Substitutions in a minibinder against a PTS sugar transporter subunit IIA

The target was PTS sugar transporter subunit IIA from Erysipelotrichales, possibly a single domain of it: MKFLKHIKKENIFVGDSTVVSPVEGIFVSANKINDPIFGEEMLGQTIGFVPIGKEIVCPVNGVVEMIFPTGHAFGIRGNDGNGYLVHIGINTVNLNGKGFNVYLKENQKVKAGQLAVKIDLDEIKRQGYDDTVILIVSEKGKEDFKVNYLDIDYVEKGQIINNI

The starting design was a 69-residue minibinder: MKRVVMKPDFKTNDEQLYRLVIKGLRRQLKRALRGFSDEEVEEALEEFDRQMAGFDPENPTFEVEIELD

Modelled complex:
């Protein structure tokens, strides 16, 4: 049995100030998101990704603070003190959990890049929903905090997307 | 007389999302009142809470009108 394979994966470190892309996809600025809640950033600093991948990962190191009952959104209290919300699609609560396979539990300690939700992207699209994956700084540890996002377009799942 | 008016134009039947929106709008209101007295801020936030007490996913239009000297 080869043990070197699991060691390789576990040696990757992401700092507590780092934010990673929750999905493989194409960056979308908040004002291009076709929903006032997200497009007007009513929940906080907002970016989006048009998903290519079917796996949603945790954007930061932290603790799972909230999982929506239908699995289309989850919140993480980052080790940086900020609250982060990942919302998968628009109006996707109406799928009633169909197409969302949740791997997180409330109060679970997580790392950036850790699998959070597997999505049935084809089902979301077939049902006619906008599948944009939305990342929100929903609560700030410091009043004037903003994530300093890199100039991004295509991103891989778990790709670092901010400057520290 | 100063007024704070919020008119978000959205609808949702997602109660948890609605509650997060209300929480976020409340923080935005608190920030917009920076420079007012603590008593004025408390009164404004209490009025916001009163106006926004009900969940109504079909008519989620918000307007908060705060009059300060």
């Amino acid at each position: 049995m080869k043990f070197l394979k699991h060691i390789k994966k576990e040696n990757i470190f992401v700092g507590d100030s780092t934010v990673v892309s929750p999905v493989e996809g194409i960056f979308v600025s908040a004002n291009k998101i076709n929903d006032p809640i997200f497009g007007e950033e009513m929940l906080g600093q907002t970016i989006g990704f048009v998903p290519i991948g079917k796996e949603i990962v945790c954007p930061v190191n932290g603790v799972v603070e909230m999982i929506f009952p239908t699995g289309h959104a989850f919140g993480i209290r980052g080790n940086d003190g900020n609250g982060y919300l990942v919302h998968i699609g628009i109006n996707t609560v109406n799928l009633n959990g169909k197409g969302f396979n949740v791997y997180l539990k409330e109060n679970q300690k997580v790392k950036a890049g850790q699998l959070a939700v597997k999505i049935d992207l084809d089902e979301i699209k077939r049902q006619g929903y906008d599948d944009t994956v939305i990342l929100i700084v929903s609560e700030k540890g410091k009043e004037d905090f903003k994530v300093n996002y890199l100039d991004i377009d295509y991103v891989e799942k778990g790709q670092i997307i901010n400057n520290i | 007389m100063k007024r704070v008016v919020m008119k978000p134009d959205f609808k949702t039947n997602d109660e948890q999302l609605y509650r997060l929106v209300i929480k976020g709008l409340r923080r935005q209101l608190k920030r917009a009142l920076r420079g007012f007295s603590d008593e004025e801020v408390e009164e404004a936030l209490e009025e916001f809470d009163r106006q926004m007490a009900g969940f109504d996913p079909e008519n989620p239009t918000f307007e908060v009108e705060i009059e300060l000297d």

The site was a hydrophobic patch formed by the target's Ile37, Phe38, Met42, Leu43, Met66, Phe68 and Leu85, bordered by polar residues including His72, Asn94, Glu139 and Glu143. The binder covered it with its first strand, its first helix and the loop between them. All structures and binding outcomes here were computed, not measured. Each step modified the baseline, meaning the best design up to that point.

The first step changed Arg27 to Glu, and the target was predicted to be held about as tightly as before. This residue in the binder's first helix had hydrogen-bonded to the backbone of the target's Ser138, whereas glutamate found no steady partner. The bond appeared dispensable, and the baseline stood.

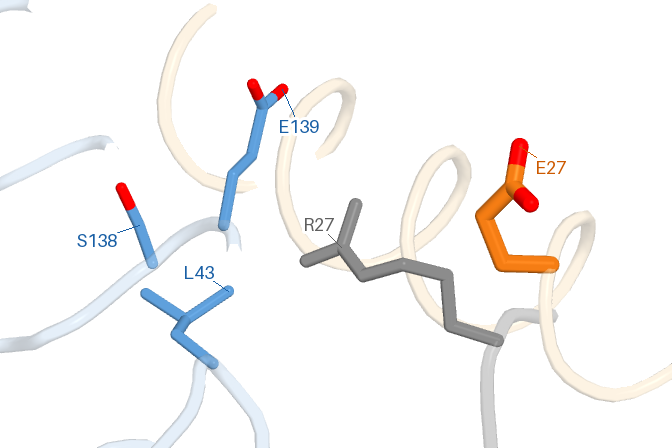
Arg27 to Glu near the target's Ser138 and Glu139, with the old side chain gray, the new one orange and target residues blue. Dashes in these pictures mark polar contacts in a single prediction; the discussion ignores those that don't recur across predictions.

With Gln28 to Arg and Arg34 to Glu, the modelled association seemed to hold. In the first helix, Arg28 gained a hydrogen bond to the backbone of the target's Glu41, while the loop residue 34 lost its salt bridge to the target's Glu143. The effects may have been small or may have cancelled. Neither substitution was kept.

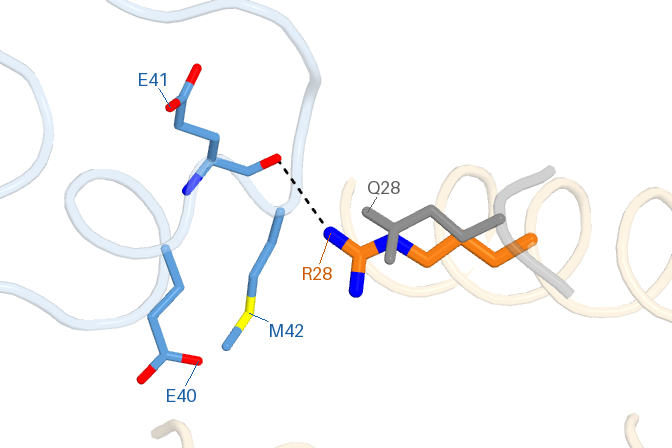
Gln28 to Arg near the target's Glu40, Glu41 and Met42.

The variant combining Pro8 to Ala with Leu17 to Ala had a predicted affinity far below the baseline's. It could not be placed reliably on the target. Pro8, in the first strand, had made no steady contact, but the helical Leu17 had packed against the target's Ile37 and Phe38. Losing that hydrophobic bulk was the likelier cause, although the pair was never separated.

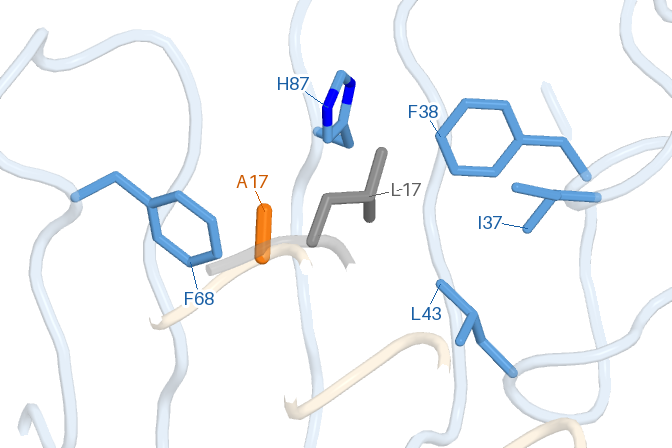
Leu17 to Ala among the target's Ile37, Phe38, Leu43, Phe68 and His87.

For Asn13 to Gln, the computed interface was about as good as the baseline's. Both amides hydrogen-bonded from the binder's loop to the target's Asn94, so the extra length seemed tolerable. Asn13 stayed.

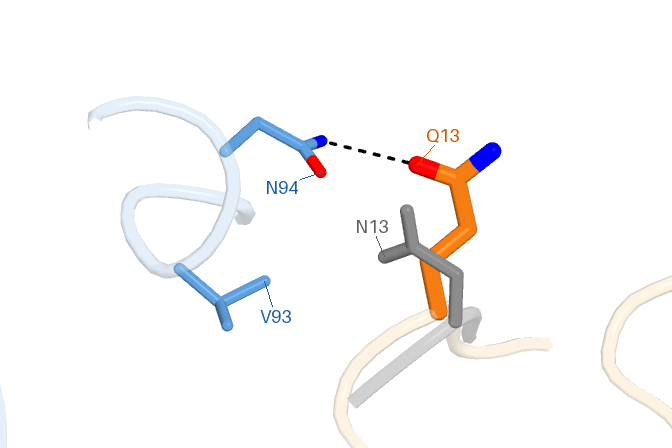
Asn13 to Gln beside the target's Val93 and Asn94.

Thr12 to Phe gave a far worse predicted binder. Threonine had rested against the target's Ile37, and the variant had no dependable bound structure. The ring may have been too large for this loop position, so it was not carried forward.

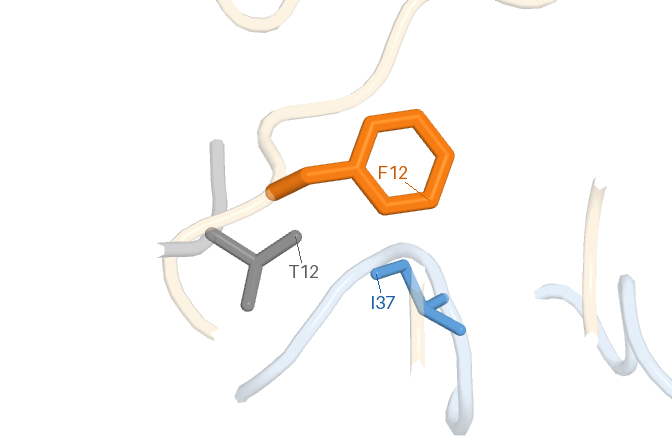
Thr12 to Phe beside the target's Ile37.

Changing Arg27 to Lys was expected to leave the grip on the target about the same. Lysine traded the bond to the target's Ser138 backbone for a salt bridge with Glu139. With either charge tolerated, this position seemed to matter little, and Arg27 remained.

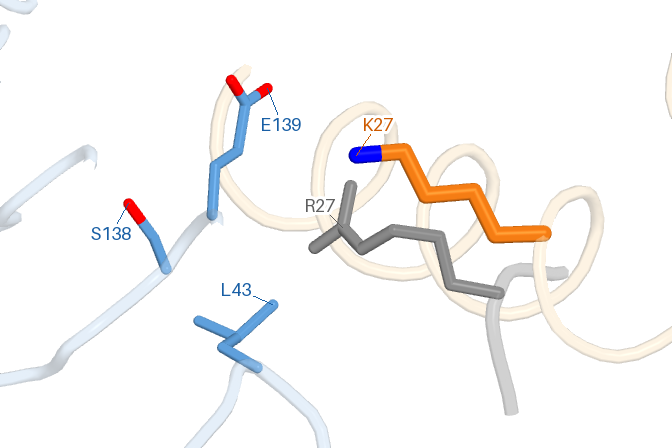
Arg27 to Lys near the target's Ser138 and Glu139.

With Phe10 to Tyr, the predicted association improved. The ring, on the binder's first strand, kept its packing against the target's Ile37 and Met42, added Pro36 and Glu40, and hydrogen-bonded to Glu40. A hydroxyl plausibly suited this boundary between hydrophobic and acidic surface. The binder's Leu25 and Gln28 also settled against Met42, although Arg34 lost its salt bridge. This variant became the baseline.

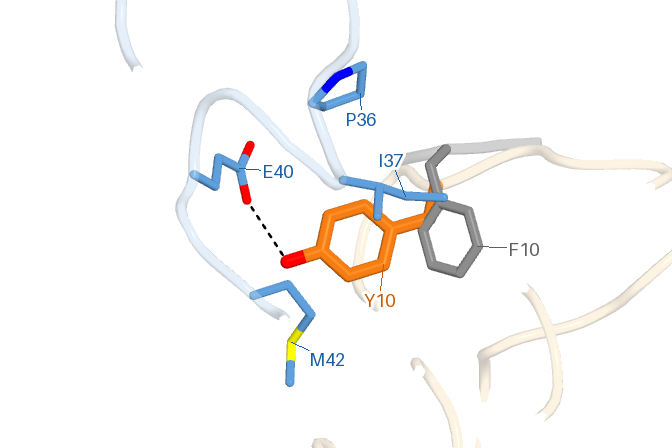
Phe10 to Tyr beside the target's Pro36, Ile37, Glu40 and Met42.

The variant carrying Leu25 to Val and Arg34 to Thr sank far below the baseline in predicted affinity. In the first helix, valine only grazed the target's Met42, where leucine had packed, and threonine gave up an already marginal contact with the target's Glu143. Valine's shorter reach and poorer helix propensity could have contributed, but neither substitution was tested alone. Both were dropped.

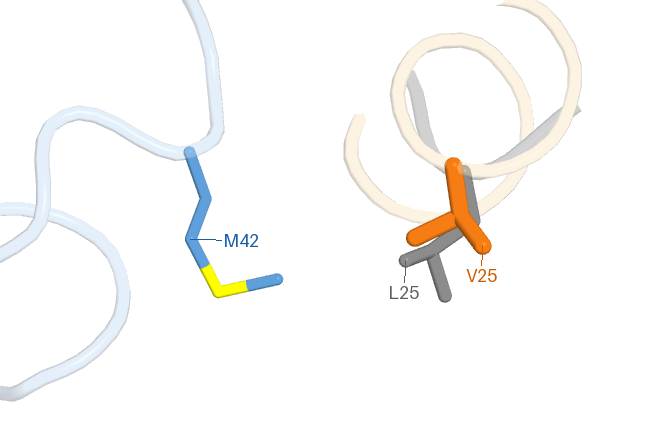
Leu25 to Val beside the target's Met42.

For Leu25 to Ala alone, the computed interface was worse than the baseline's. Alanine scarcely reached the target's Met42, and the return of the binder's Arg27 bond to Ser138 and Arg34 bridge to Glu143 did not compensate. Hydrophobic reach at position 25 appeared to be worth more than those polar contacts, and Leu25 stayed.

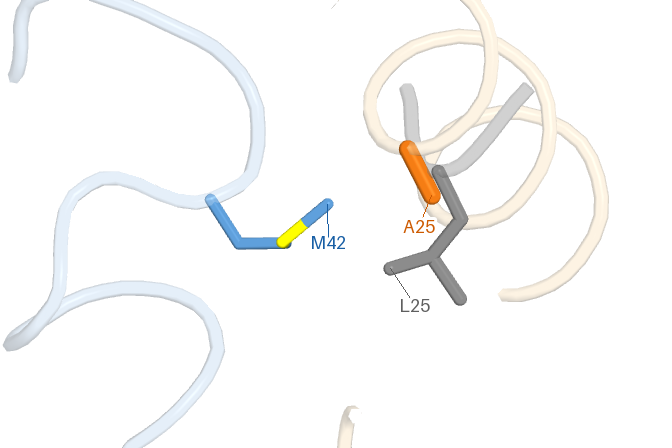
Leu25 to Ala beside the target's Met42.

Asn13 to Phe produced a far worse binder in the prediction. No reliable bound arrangement emerged. Unlike asparagine or glutamine, phenylalanine had no amide to offer the target's Asn94, and its bulk may also have disturbed the loop. The baseline was unchanged.

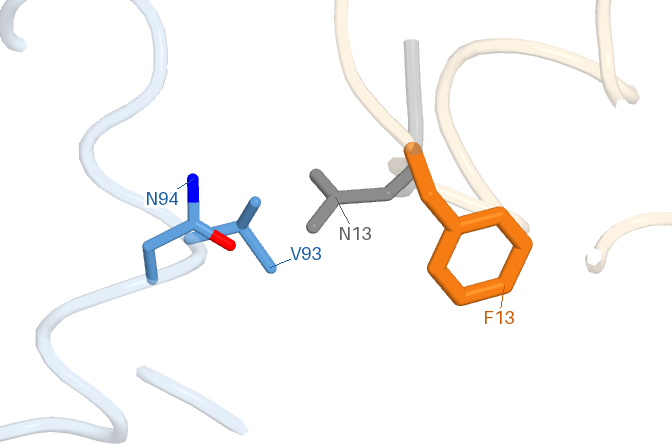
Asn13 to Phe beside the target's Val93 and Asn94.

Once Gly24 was changed to Ala, the target was predicted to be held more tightly. Glycine had just brushed the target's Met42, and alanine lightly touched Leu43 as well. Such faint contacts hardly explained the gain. The methyl may have filled a small gap or steadied the first helix, since alanine favors helices much more than glycine does. Ala24 joined Tyr10 in the baseline.

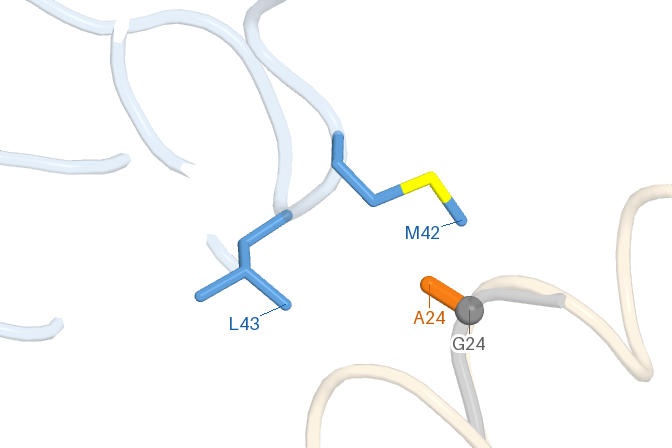
Gly24 to Ala beside the target's Met42 and Leu43.

With Asp9 to Ser and Gln28 to Arg, the computed association seemed unchanged. The strand residue 9 lost a faint contact with the target's Pro36, while Arg28 lay against Met42 as glutamine had. The binder's Tyr10 also stopped packing against the target's Glu40, at no evident net cost. Neither substitution was adopted.

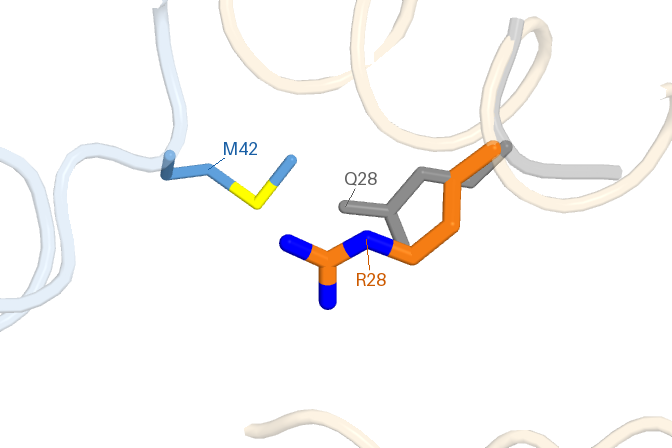
Gln28 to Arg beside the target's Met42.

The variant with Asp14 to Trp and Gln28 to Tyr fell far below the baseline in modelled affinity. Its position on the target could not be established. The loop residue Asp14 had packed against the target's Phe68 and Val93 and hydrogen-bonded to His72, while Gln28 had lain against Met42. Replacing a small, well-connected acid with a bulky indole was the more obvious suspect, but Tyr28 could not be excluded. Both were discarded.

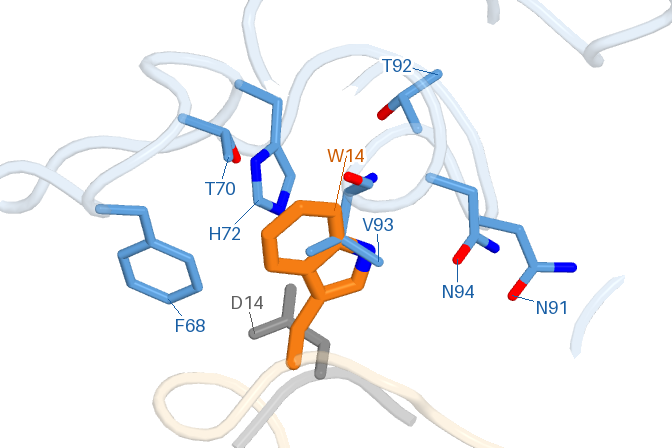
Asp14 to Trp, laid onto the earlier design's pose, near the target's Phe68, His72, Val93 and Asn94.

For Pro8 to Lys together with Tyr10 to Phe, the predicted interface was better than the baseline's. Lys8 packed against the target's Met42, presumably through its aliphatic stem, where proline had made no steady contact. Phe10 kept Ile37 and Met42 but gave up Pro36 and Glu40. Elsewhere, the binder's Leu17 reached the target's His87, Ala24 packed against Leu43, and Gln28 hydrogen-bonded to the Met42 backbone. Because tyrosine had earlier been favored, Lys8 was a plausible source of the gain, but it was never isolated. Both substitutions entered the baseline.

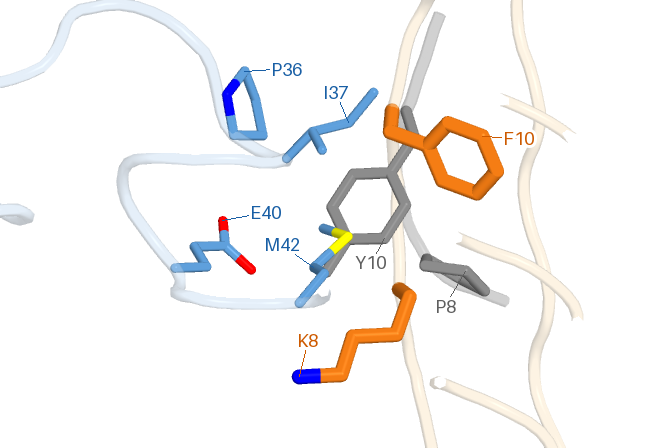
Pro8 to Lys and Tyr10 to Phe near the target's Pro36, Ile37, Glu40 and Met42.

Leu25 to Phe brought no clear change in predicted binding. The ring still packed against the target's Met42, consistent with a preference for a large hydrophobic residue. However, the binder's Lys8 and Gln28 lost their packing and backbone bond to Met42, respectively, and Leu17 lost His87. Leu25 was retained.

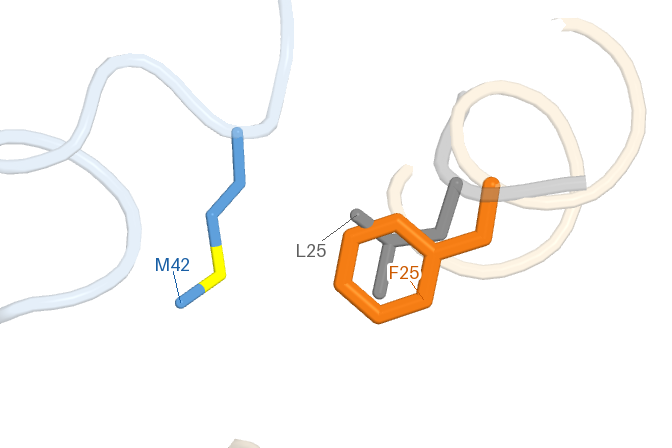
Leu25 to Phe beside the target's Met42.

With Ala32 changed to Gly and Val41 to Lys, the target was expected to be held about equally tightly. These positions, in the binder's first and second helices, made no steady target contact before or after, which probably explained the indifference. The baseline stood.

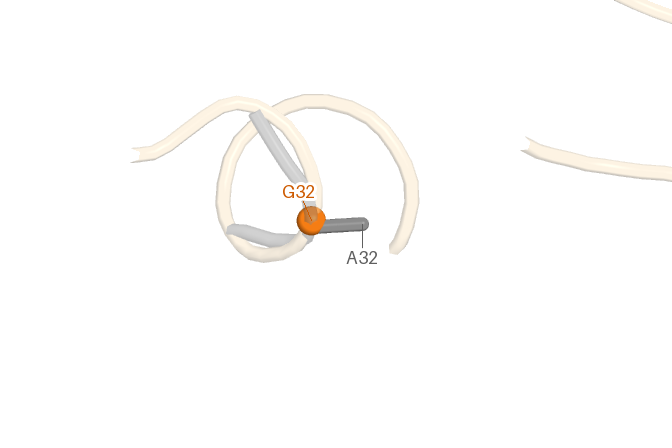
Ala32 to Gly, with no target residue close enough to be drawn.

With Asp69 to Glu, the modelled association again seemed to hold. Neither acid engaged the target steadily from the binder's C-terminus, and the substitution was not kept.

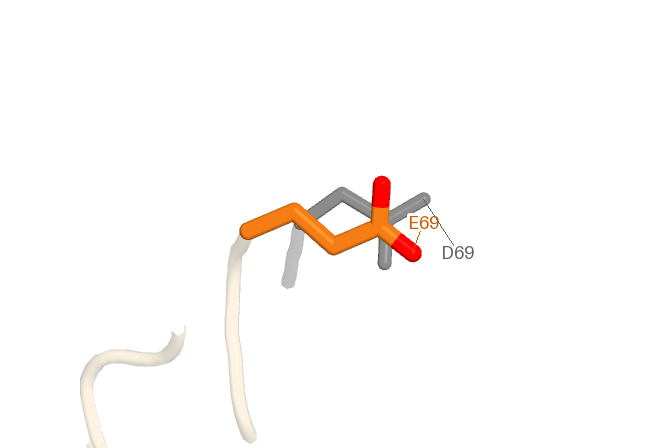
Asp69 to Glu, with no target residue near enough to appear.

The best design carried Pro8 to Lys and Gly24 to Ala, with position 10 back at phenylalanine. It was predicted to bind far better than the start, through a confidently modelled interface: MKRVVMKKDFKTNDEQLYRLVIKALRRQLKRALRGFSDEEVEEALEEFDRQMAGFDPENPTFEVEIELD

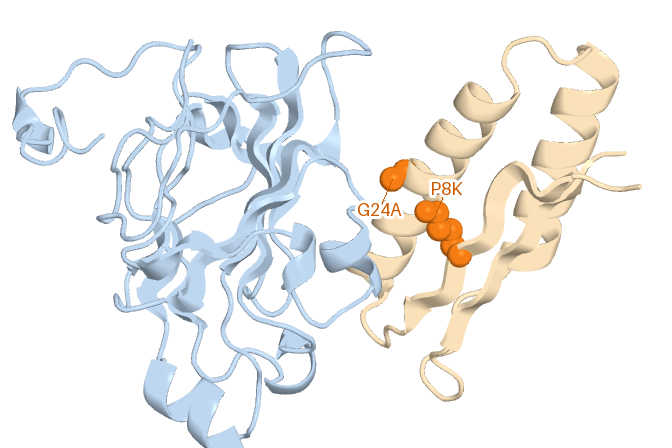
The whole final complex, with the target pale blue, the binder pale orange and the side chains that differ from the start as orange spheres.

The predictions favored close hydrophobic cover of the target's central patch. The binder's Leu17 lay against Ile37, Phe38 and His87, Leu20 against Met66, Phe68 and Leu85, and Val21 against Ile37 and Leu43, although the last two positions were never varied. Around the target's Met42 and Leu43, the favored arrangement was an aromatic ring at binder position 10, alanine rather than glycine at 24, and leucine or phenylalanine at 25. Lys8 with Phe10 was the best pairing tried on the strand.

In the binder's loop, the predictions favored modest polar side chains: Thr12 against the target's Ile37, an amide at 13 for Asn94, and Asp14 for His72. Salt bridges from the binder's Lys23, Arg31 and Arg34 to the target's Glu139 and Glu143 lined the rim, but the rim changes tried at 27 and 34 gave no predicted gain. The changes to avoid were large aromatics at 12, 13 and probably 14, and shortened hydrophobic side chains at 25 and probably 17.